Nanobody mutants against an Azospirillum ABM domain

A phenylalanine on a helix is the only aromatic residue at the core of this site on the ABM domain-containing protein from an unclassified Azospirillum. Beside it runs a strand with backbone groups free for hydrogen bonding. All structures and binding effects here come from computational prediction, and none is measured.

Target sequence: MTIPDIVITATIEAVPGKDAELAQALDTLCAATRREPGCRTFRAMRVRGQPGRFVLWEHFADQEAFDAHLRMEHTRAYFALGLARETTPLRHEPLVA

Starting nanobody (VHH): QVQLQESGGGLVQAGGSLRLSCAASGSSIIPISMGWYRQAPGKEREQVAGINILGDTNYADSVKGRFTISRDNDTVYLQMNSLKPEDTAVYYCAASKRPNLALIGLYGYWGQGTQVTVSS

Modelled complex:
Amino acid sequence: MTIPDIVITATIEAVPGKDAELAQALDTLCAATRREPGCRTFRAMRVRGQPGRFVLWEHFADQEAFDAHLRMEHTRAYFALGLARETTPLRHEPLVA
Amino acid sequence: QVQLQESGGGLVQAGGSLRLSCAASGSSIIPISMGWYRQAPGKEREQVAGINILGDTNYADSVKGRFTISRDNDTVYLQMNSLKPEDTAVYYCAASKRPNLALIGLYGYWGQGTQVTVSS
Repeated sequence: MTIPDIVITATIEAVPGKDAELAQALDTLCAATRREPGCRTFRAMRVRGQPGRFVLWEHFADQEAFDAHLRMEHTRAYFALGLARETTPLRHEPLVA
Repeated sequence: QVQLQESGGGLVQAGGSLRLSCAASGSSIIPISMGWYRQAPGKEREQVAGINILGDTNYADSVKGRFTISRDNDTVYLQMNSLKPEDTAVYYCAASKRPNLALIGLYGYWGQGTQVTVSS
């Protein structure tokens, strides 16, 4: 029996003055997260023309994979850096059945 | 936008237990932080507990060891054990886009509140 995929986009705003540091931290987080067995996509993008704003595209195989990601040391290290002022994760339903 | 809805309040005898829950029904947002606050008559609203998306928590000293906060994505729970008459209050759910658990009440969204009454 298949558990539904977890598809998330997150809008991330850097703490003022931390744009470059946040970009580097997101690159590190993405590289580590892609090695997780349940991660299908994990990709950060800059919002063009808006320094300090990023979009993160996340795709995990199921809820267990997402929960495991939240427990990973690389995920905790990212949050501990405190480089994101606000984060808005938005869960999606894929249009493809 | 996001609407928070509490449930599970009511009347209970001292020493009893209640479990509160709060959901952002119909919301696709997964809040970075969530928490519970309470306000007794004649007192200021105070934070009871907070929890972030990673499961890290904080608690008011007055409830440590008796209350447990937990969450499941966009739903937050408060298990209240060994209830005392001093726990009588309206309990409010709150959520925020910001990670600081101590400041959920300043920058977040609120539910309507649910009454908890603990009798002797």

Numbering is sequential along each chain and follows no antibody scheme. Initially, the binder's CDR1 lies along target residues T87 to R91, CDR2 meets the helical residues L70, R76 and F79, and CDR3 reaches R85 to T87. Each mutant is compared with the working design, the best one so far.

1. I53L is predicted to bind far worse than the starting design and is dropped. In CDR2, I53 packs against target L70 and F79, whereas the mutant has no reliable docked position. Leucine is equally large and hydrophobic, so the branching of isoleucine close to the backbone may matter here.

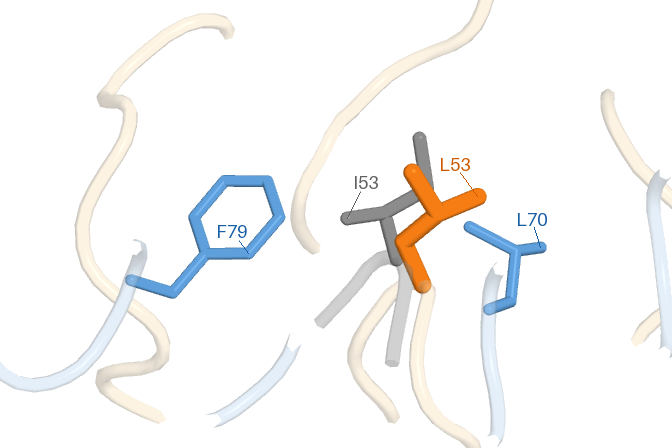
I53L beside target L70 and F79, with the old side chain gray, the new one orange and target residues blue. Dashes in these pictures mark polar contacts in a single prediction; the discussion ignores those that don't recur across predictions.

2. I32L outperforms the starting design in silico and becomes the working design. Both side chains rest on target T87 and P89 from CDR1. Meanwhile, target F79 gains contact with binder P99 and loses it with I53. Leucine may let the loops settle more favorably, though its own contacts show no clear cause.

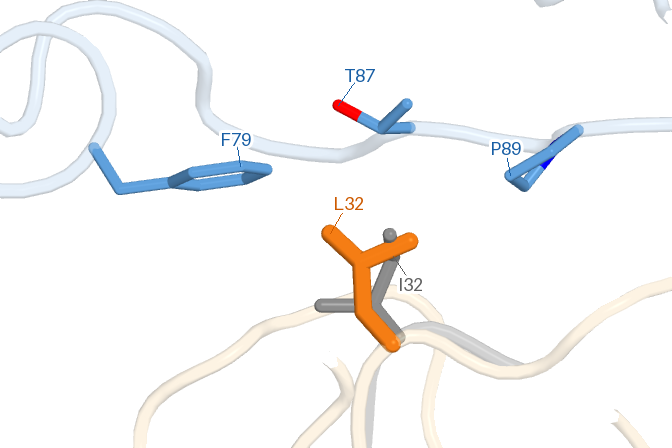
I32L with target F79, T87 and P89.

3. L54V scores below the working design and is set aside. Valine keeps this CDR2 position's backbone hydrogen bond to target R76 and its contact with F79, but no longer packs against R76. Target F79 trades binder P99 for I53, and framework N73 gains a hydrogen bond to target D67. The shorter side chain probably covers the helix less well.

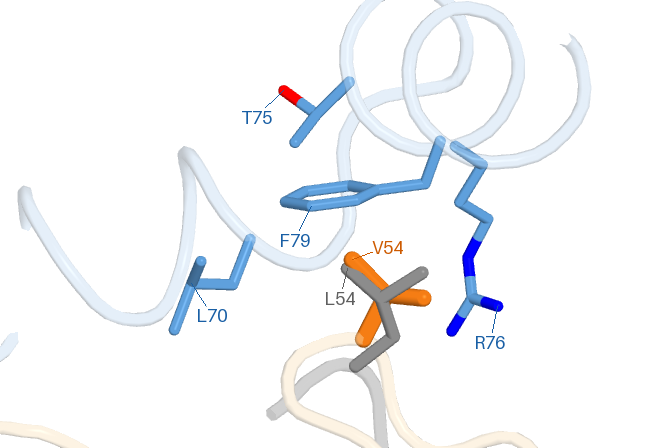
L54V with target L70, T75, R76 and F79.

4. R98Y is expected to be a much weaker binder, so R98 stays. This CDR3 arginine packs against target E86 and forms a salt bridge with it, despite the like charge of target R85 nearby. The mutant finds no dependable binding mode, plausibly because neutral tyrosine cannot replace the ion pair.

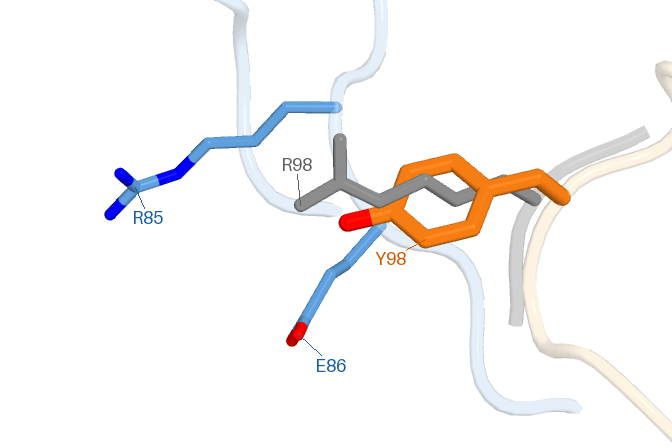
R98Y with target R85 and E86.

5. L32S is far inferior by the score and is discarded. L32 covers target T87 and P89, and with serine the complex cannot be modelled with confidence. A small polar side chain presumably leaves bare a patch that both isoleucine and leucine fill.

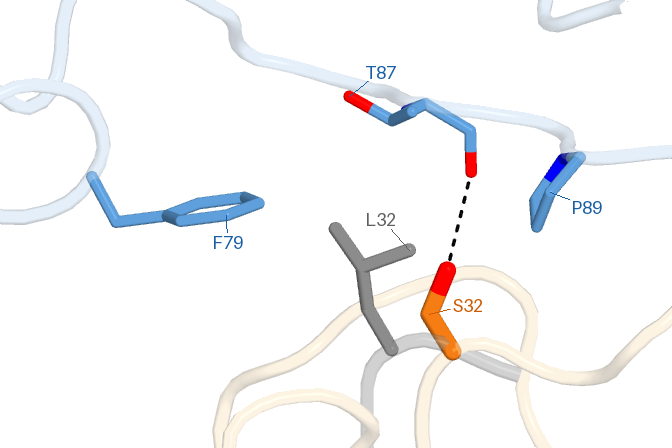
L32S with target F79, T87 and P89.

6. I53F/R98S underperforms badly in silico, and neither mutation is kept. F53 retains target L70 and adds F79, while S98 trades the salt bridge with target E86 for a hydrogen bond to the A84 backbone. The binder shifts, bringing its N100 onto target G82 and its Y107 onto target R85, but breaking the backbone bonds from S28 to target R91 and from I30 to target P89. The lost charge may contribute, although the two mutations cannot be separated.

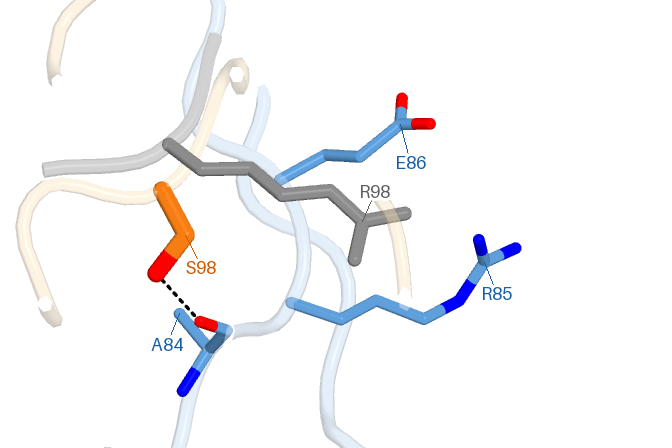
R98S with target A84, R85 and E86.

7. I30M/K97R is predicted to bind worse and is not adopted. In CDR1, M30 keeps the packing on target I8, F66 and P89 and the backbone bond to P89. In CDR3, R97 likewise keeps the contact with target E86 and the backbone bond to T87. Only the packing of binder S28 on target R91 disappears, which does little to explain the decline or assign it to either mutation.

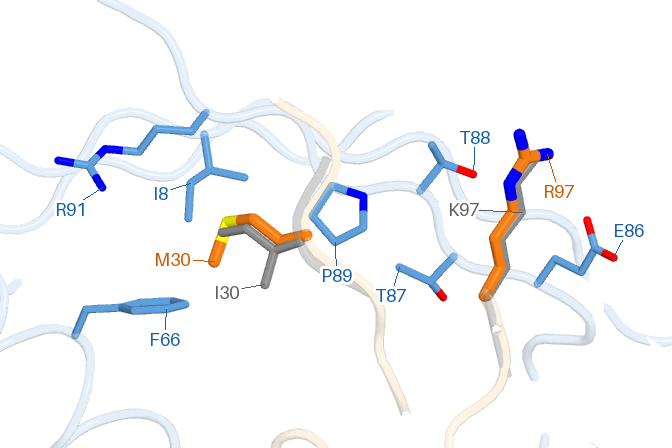
I30M/K97R with target I8, F66, E86, T87, T88, P89 and R91.

8. I29L scores about level with the working design, which keeps I29. Leucine extends this CDR1 position's contact from target T88 to P89 and L90, and binder K97 also reaches T88. Touching more residues brings no predicted benefit in this case.

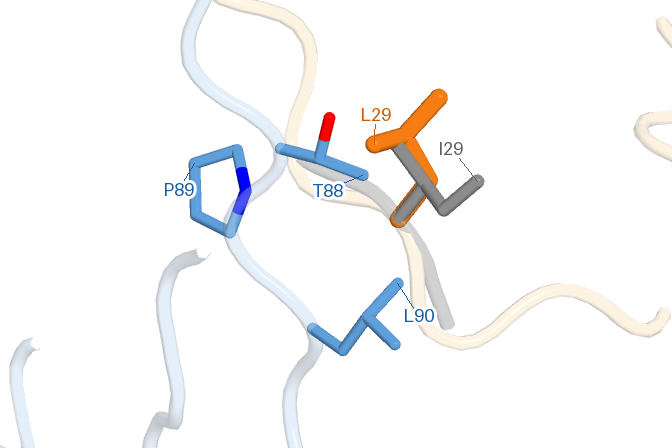
I29L with target T88, P89 and L90.

9. S28P/K97E scores far below the working design and is rejected. Binder S28 and K97 pair by their backbones with target R91 and T87, at opposite ends of the strand, and the mutant has no convincing placement. Proline lacks an amide hydrogen and restricts the backbone, while glutamate puts negative charge beside target E86. Either could be responsible.

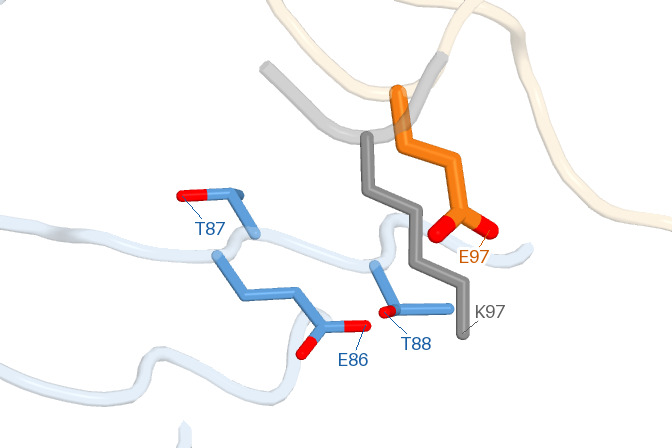
K97E with target E86, T87 and T88.

10. I29A/L54Y is expected to be a far weaker binder and goes no further. I29 lies on target T88 and L54 on target R76 and F79, but the mutant's docking is uncertain. Alanine removes hydrophobic surface from the strand contact and tyrosine may crowd the helix, and their effects are not resolved individually.

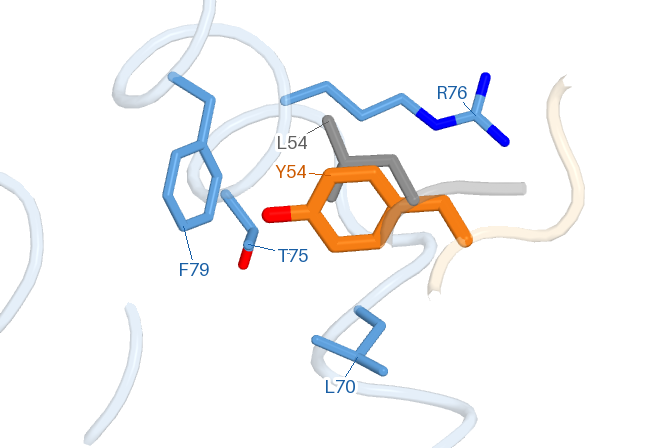
L54Y with target L70, T75, R76 and F79.

11. I29F/P99F is superior by the score, and both mutations enter the working design. F29 spreads from target T88 onto P89 and L90, while F99 in CDR3 takes over proline's contact with target F79. Binder I53 regains F79, K97 reaches target T88, and R98 adds a hydrogen bond to the target R85 backbone. Aromatic packing on F79 is an appealing explanation, since I29L makes similar strand contacts without a gain, but neither phenylalanine is introduced alone.

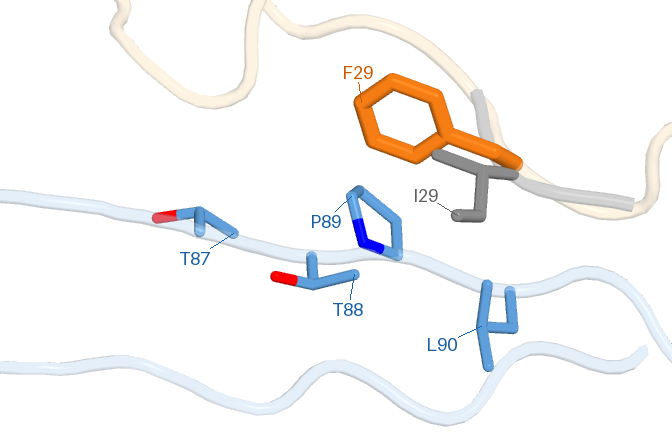
I29F with target T87, T88, P89 and L90.

12. D56S/R98F is predicted to bind much worse and is dropped. It removes the salt bridges from D56 in CDR2 to target R76 and from R98 to target E86, and no trustworthy complex emerges. This fits the other replacements of R98, but leaves the separate importance of D56 unknown.

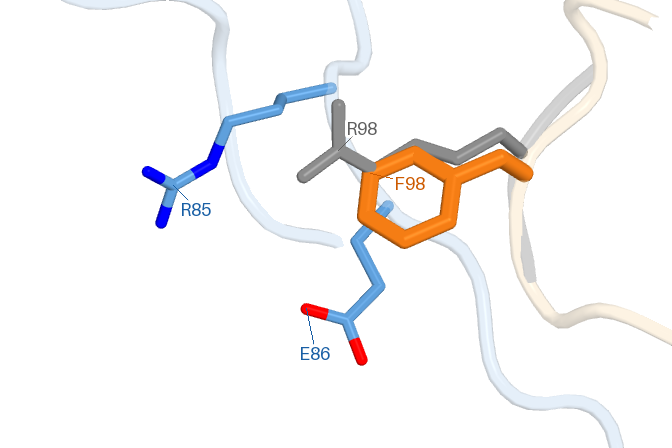
R98F with target R85 and E86.

13. S28F/K97E is greatly inferior by the score, so S28 and K97 remain. S28 touches target L90 and pairs with R91, while K97 lies against target E86 and T88. The mutant has no well-defined position. Its shared mutation with mutant 9 points toward repulsion between E97 and target E86, although a bulky ring at 28 could also interfere.

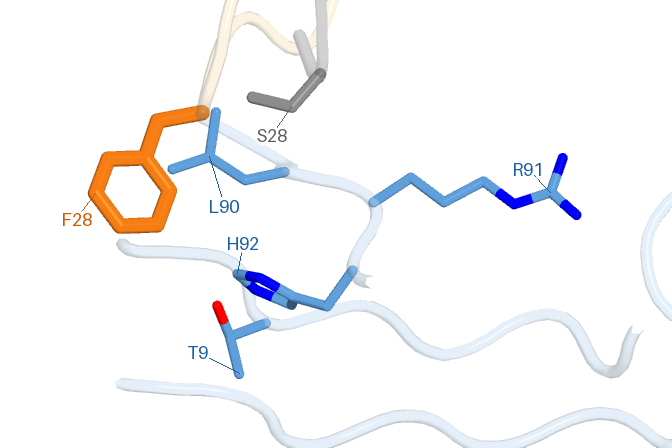
S28F, overlaid on the earlier design's pose, with target T9, L90, R91 and H92.

14. G105A scores essentially the same as the working design and is not taken up. Neither residue at this CDR3 position makes lasting contact with the target. The hydrogen bond from binder R98 to the target R85 backbone disappears at little apparent cost.

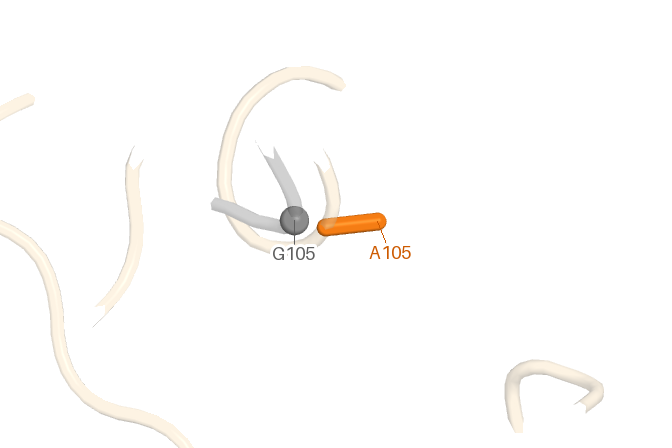
G105A, with no target residue near enough to draw.

15. S28I/L54D underperforms by a wide margin in silico and is discarded. L54 covers target L70, R76 and F79, S28 holds the strand at target R91, and the mutant cannot be placed reliably. Aspartate probably suits the largely hydrophobic helix patch poorly, even with R76 nearby, but isoleucine at 28 may share the blame.

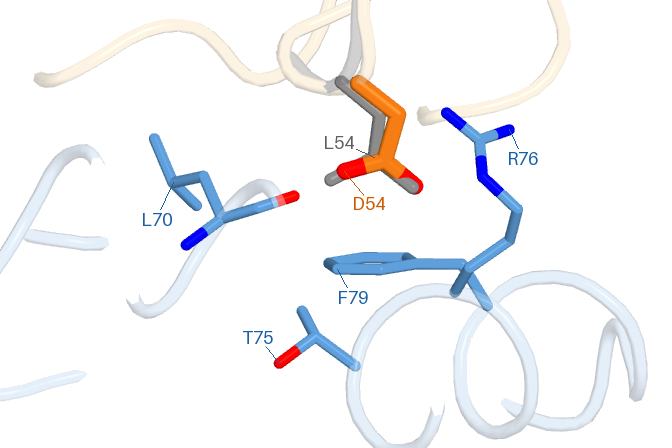
L54D, overlaid on the earlier design's pose, with target L70, T75, R76 and F79.

16. Y107G is expected to be a stronger binder and joins the working design. Y107 in CDR3 has no persistent target contact, G107 only grazes target E86, and binder K97 loses its contact with target T88. These changes do not account for the gain, which may come from greater freedom in the loop.

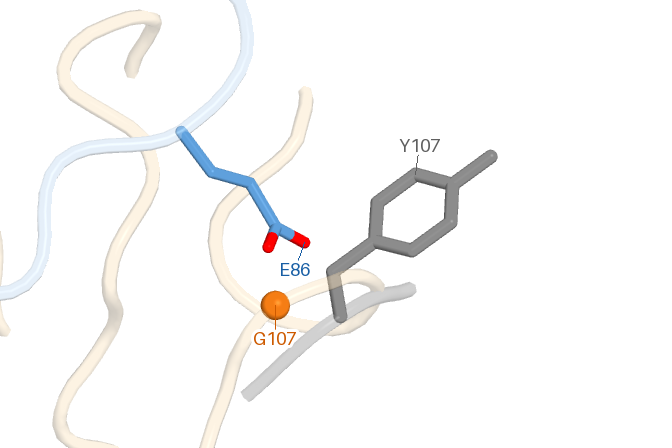
Y107G with target E86.

17. F99K scores far below the working design, which keeps F99. Lysine still touches target F79, and binder K97 regains target T88. However, binder L32 and I53 both lose F79, and L54 loses target L70. A flexible, charged side chain seems unable to support this hydrophobic cluster as proline or phenylalanine does.

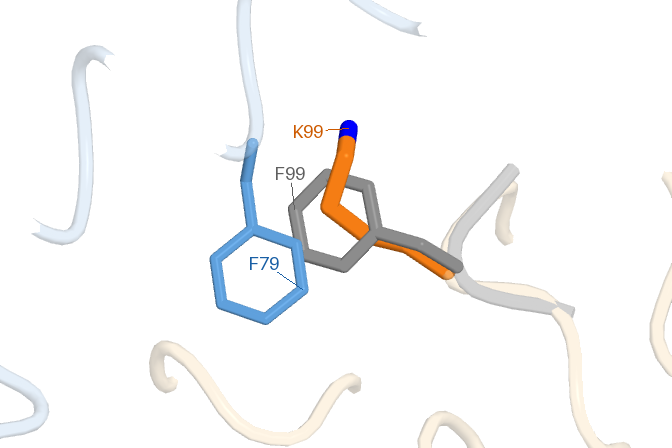
F99K with target F79.

The best design overall is I29F/I32L/P99F/Y107G. It is predicted to bind far better than the start, and its interface is modelled with confidence.

Final sequence: QVQLQESGGGLVQAGGSLRLSCAASGSSFIPLSMGWYRQAPGKEREQVAGINILGDTNYADSVKGRFTISRDNDTVYLQMNSLKPEDTAVYYCAASKRFNLALIGLGGYWGQGTQVTVSS

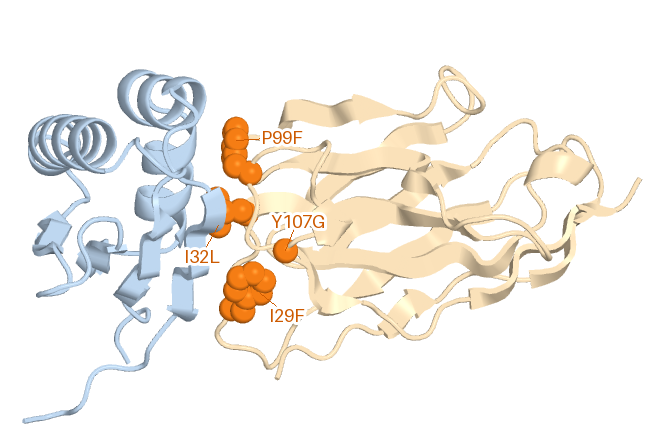
The final complex, with the target pale blue, the binder pale orange and side chains that differ from the start as orange spheres.

The predictions favor a binder that surrounds target F79 with closely fitting hydrophobic side chains: leucine at 32 and 54, isoleucine at 53 and phenylalanine at 99. Along the target strand, they favor keeping the backbone bonds from S28 to R91, I30 to P89 and K97 to T87, with I30 packed on target I8 and F29 over target T88 and P89. Binder R98 is best left paired with target E86. The best design also retains the salt bridge from D56 to target R76 and the hydrogen bond from N73 to target Q63, though neither is tested alone. At the margin, glycine is preferred to tyrosine at 107.

The predictions argue against serine at 32, lysine at 99, a shorter side chain at 54, an uncharged one at 98, and even leucine at 53. Glutamate at 97 and replacements of S28 also look best avoided, on evidence from double mutants only.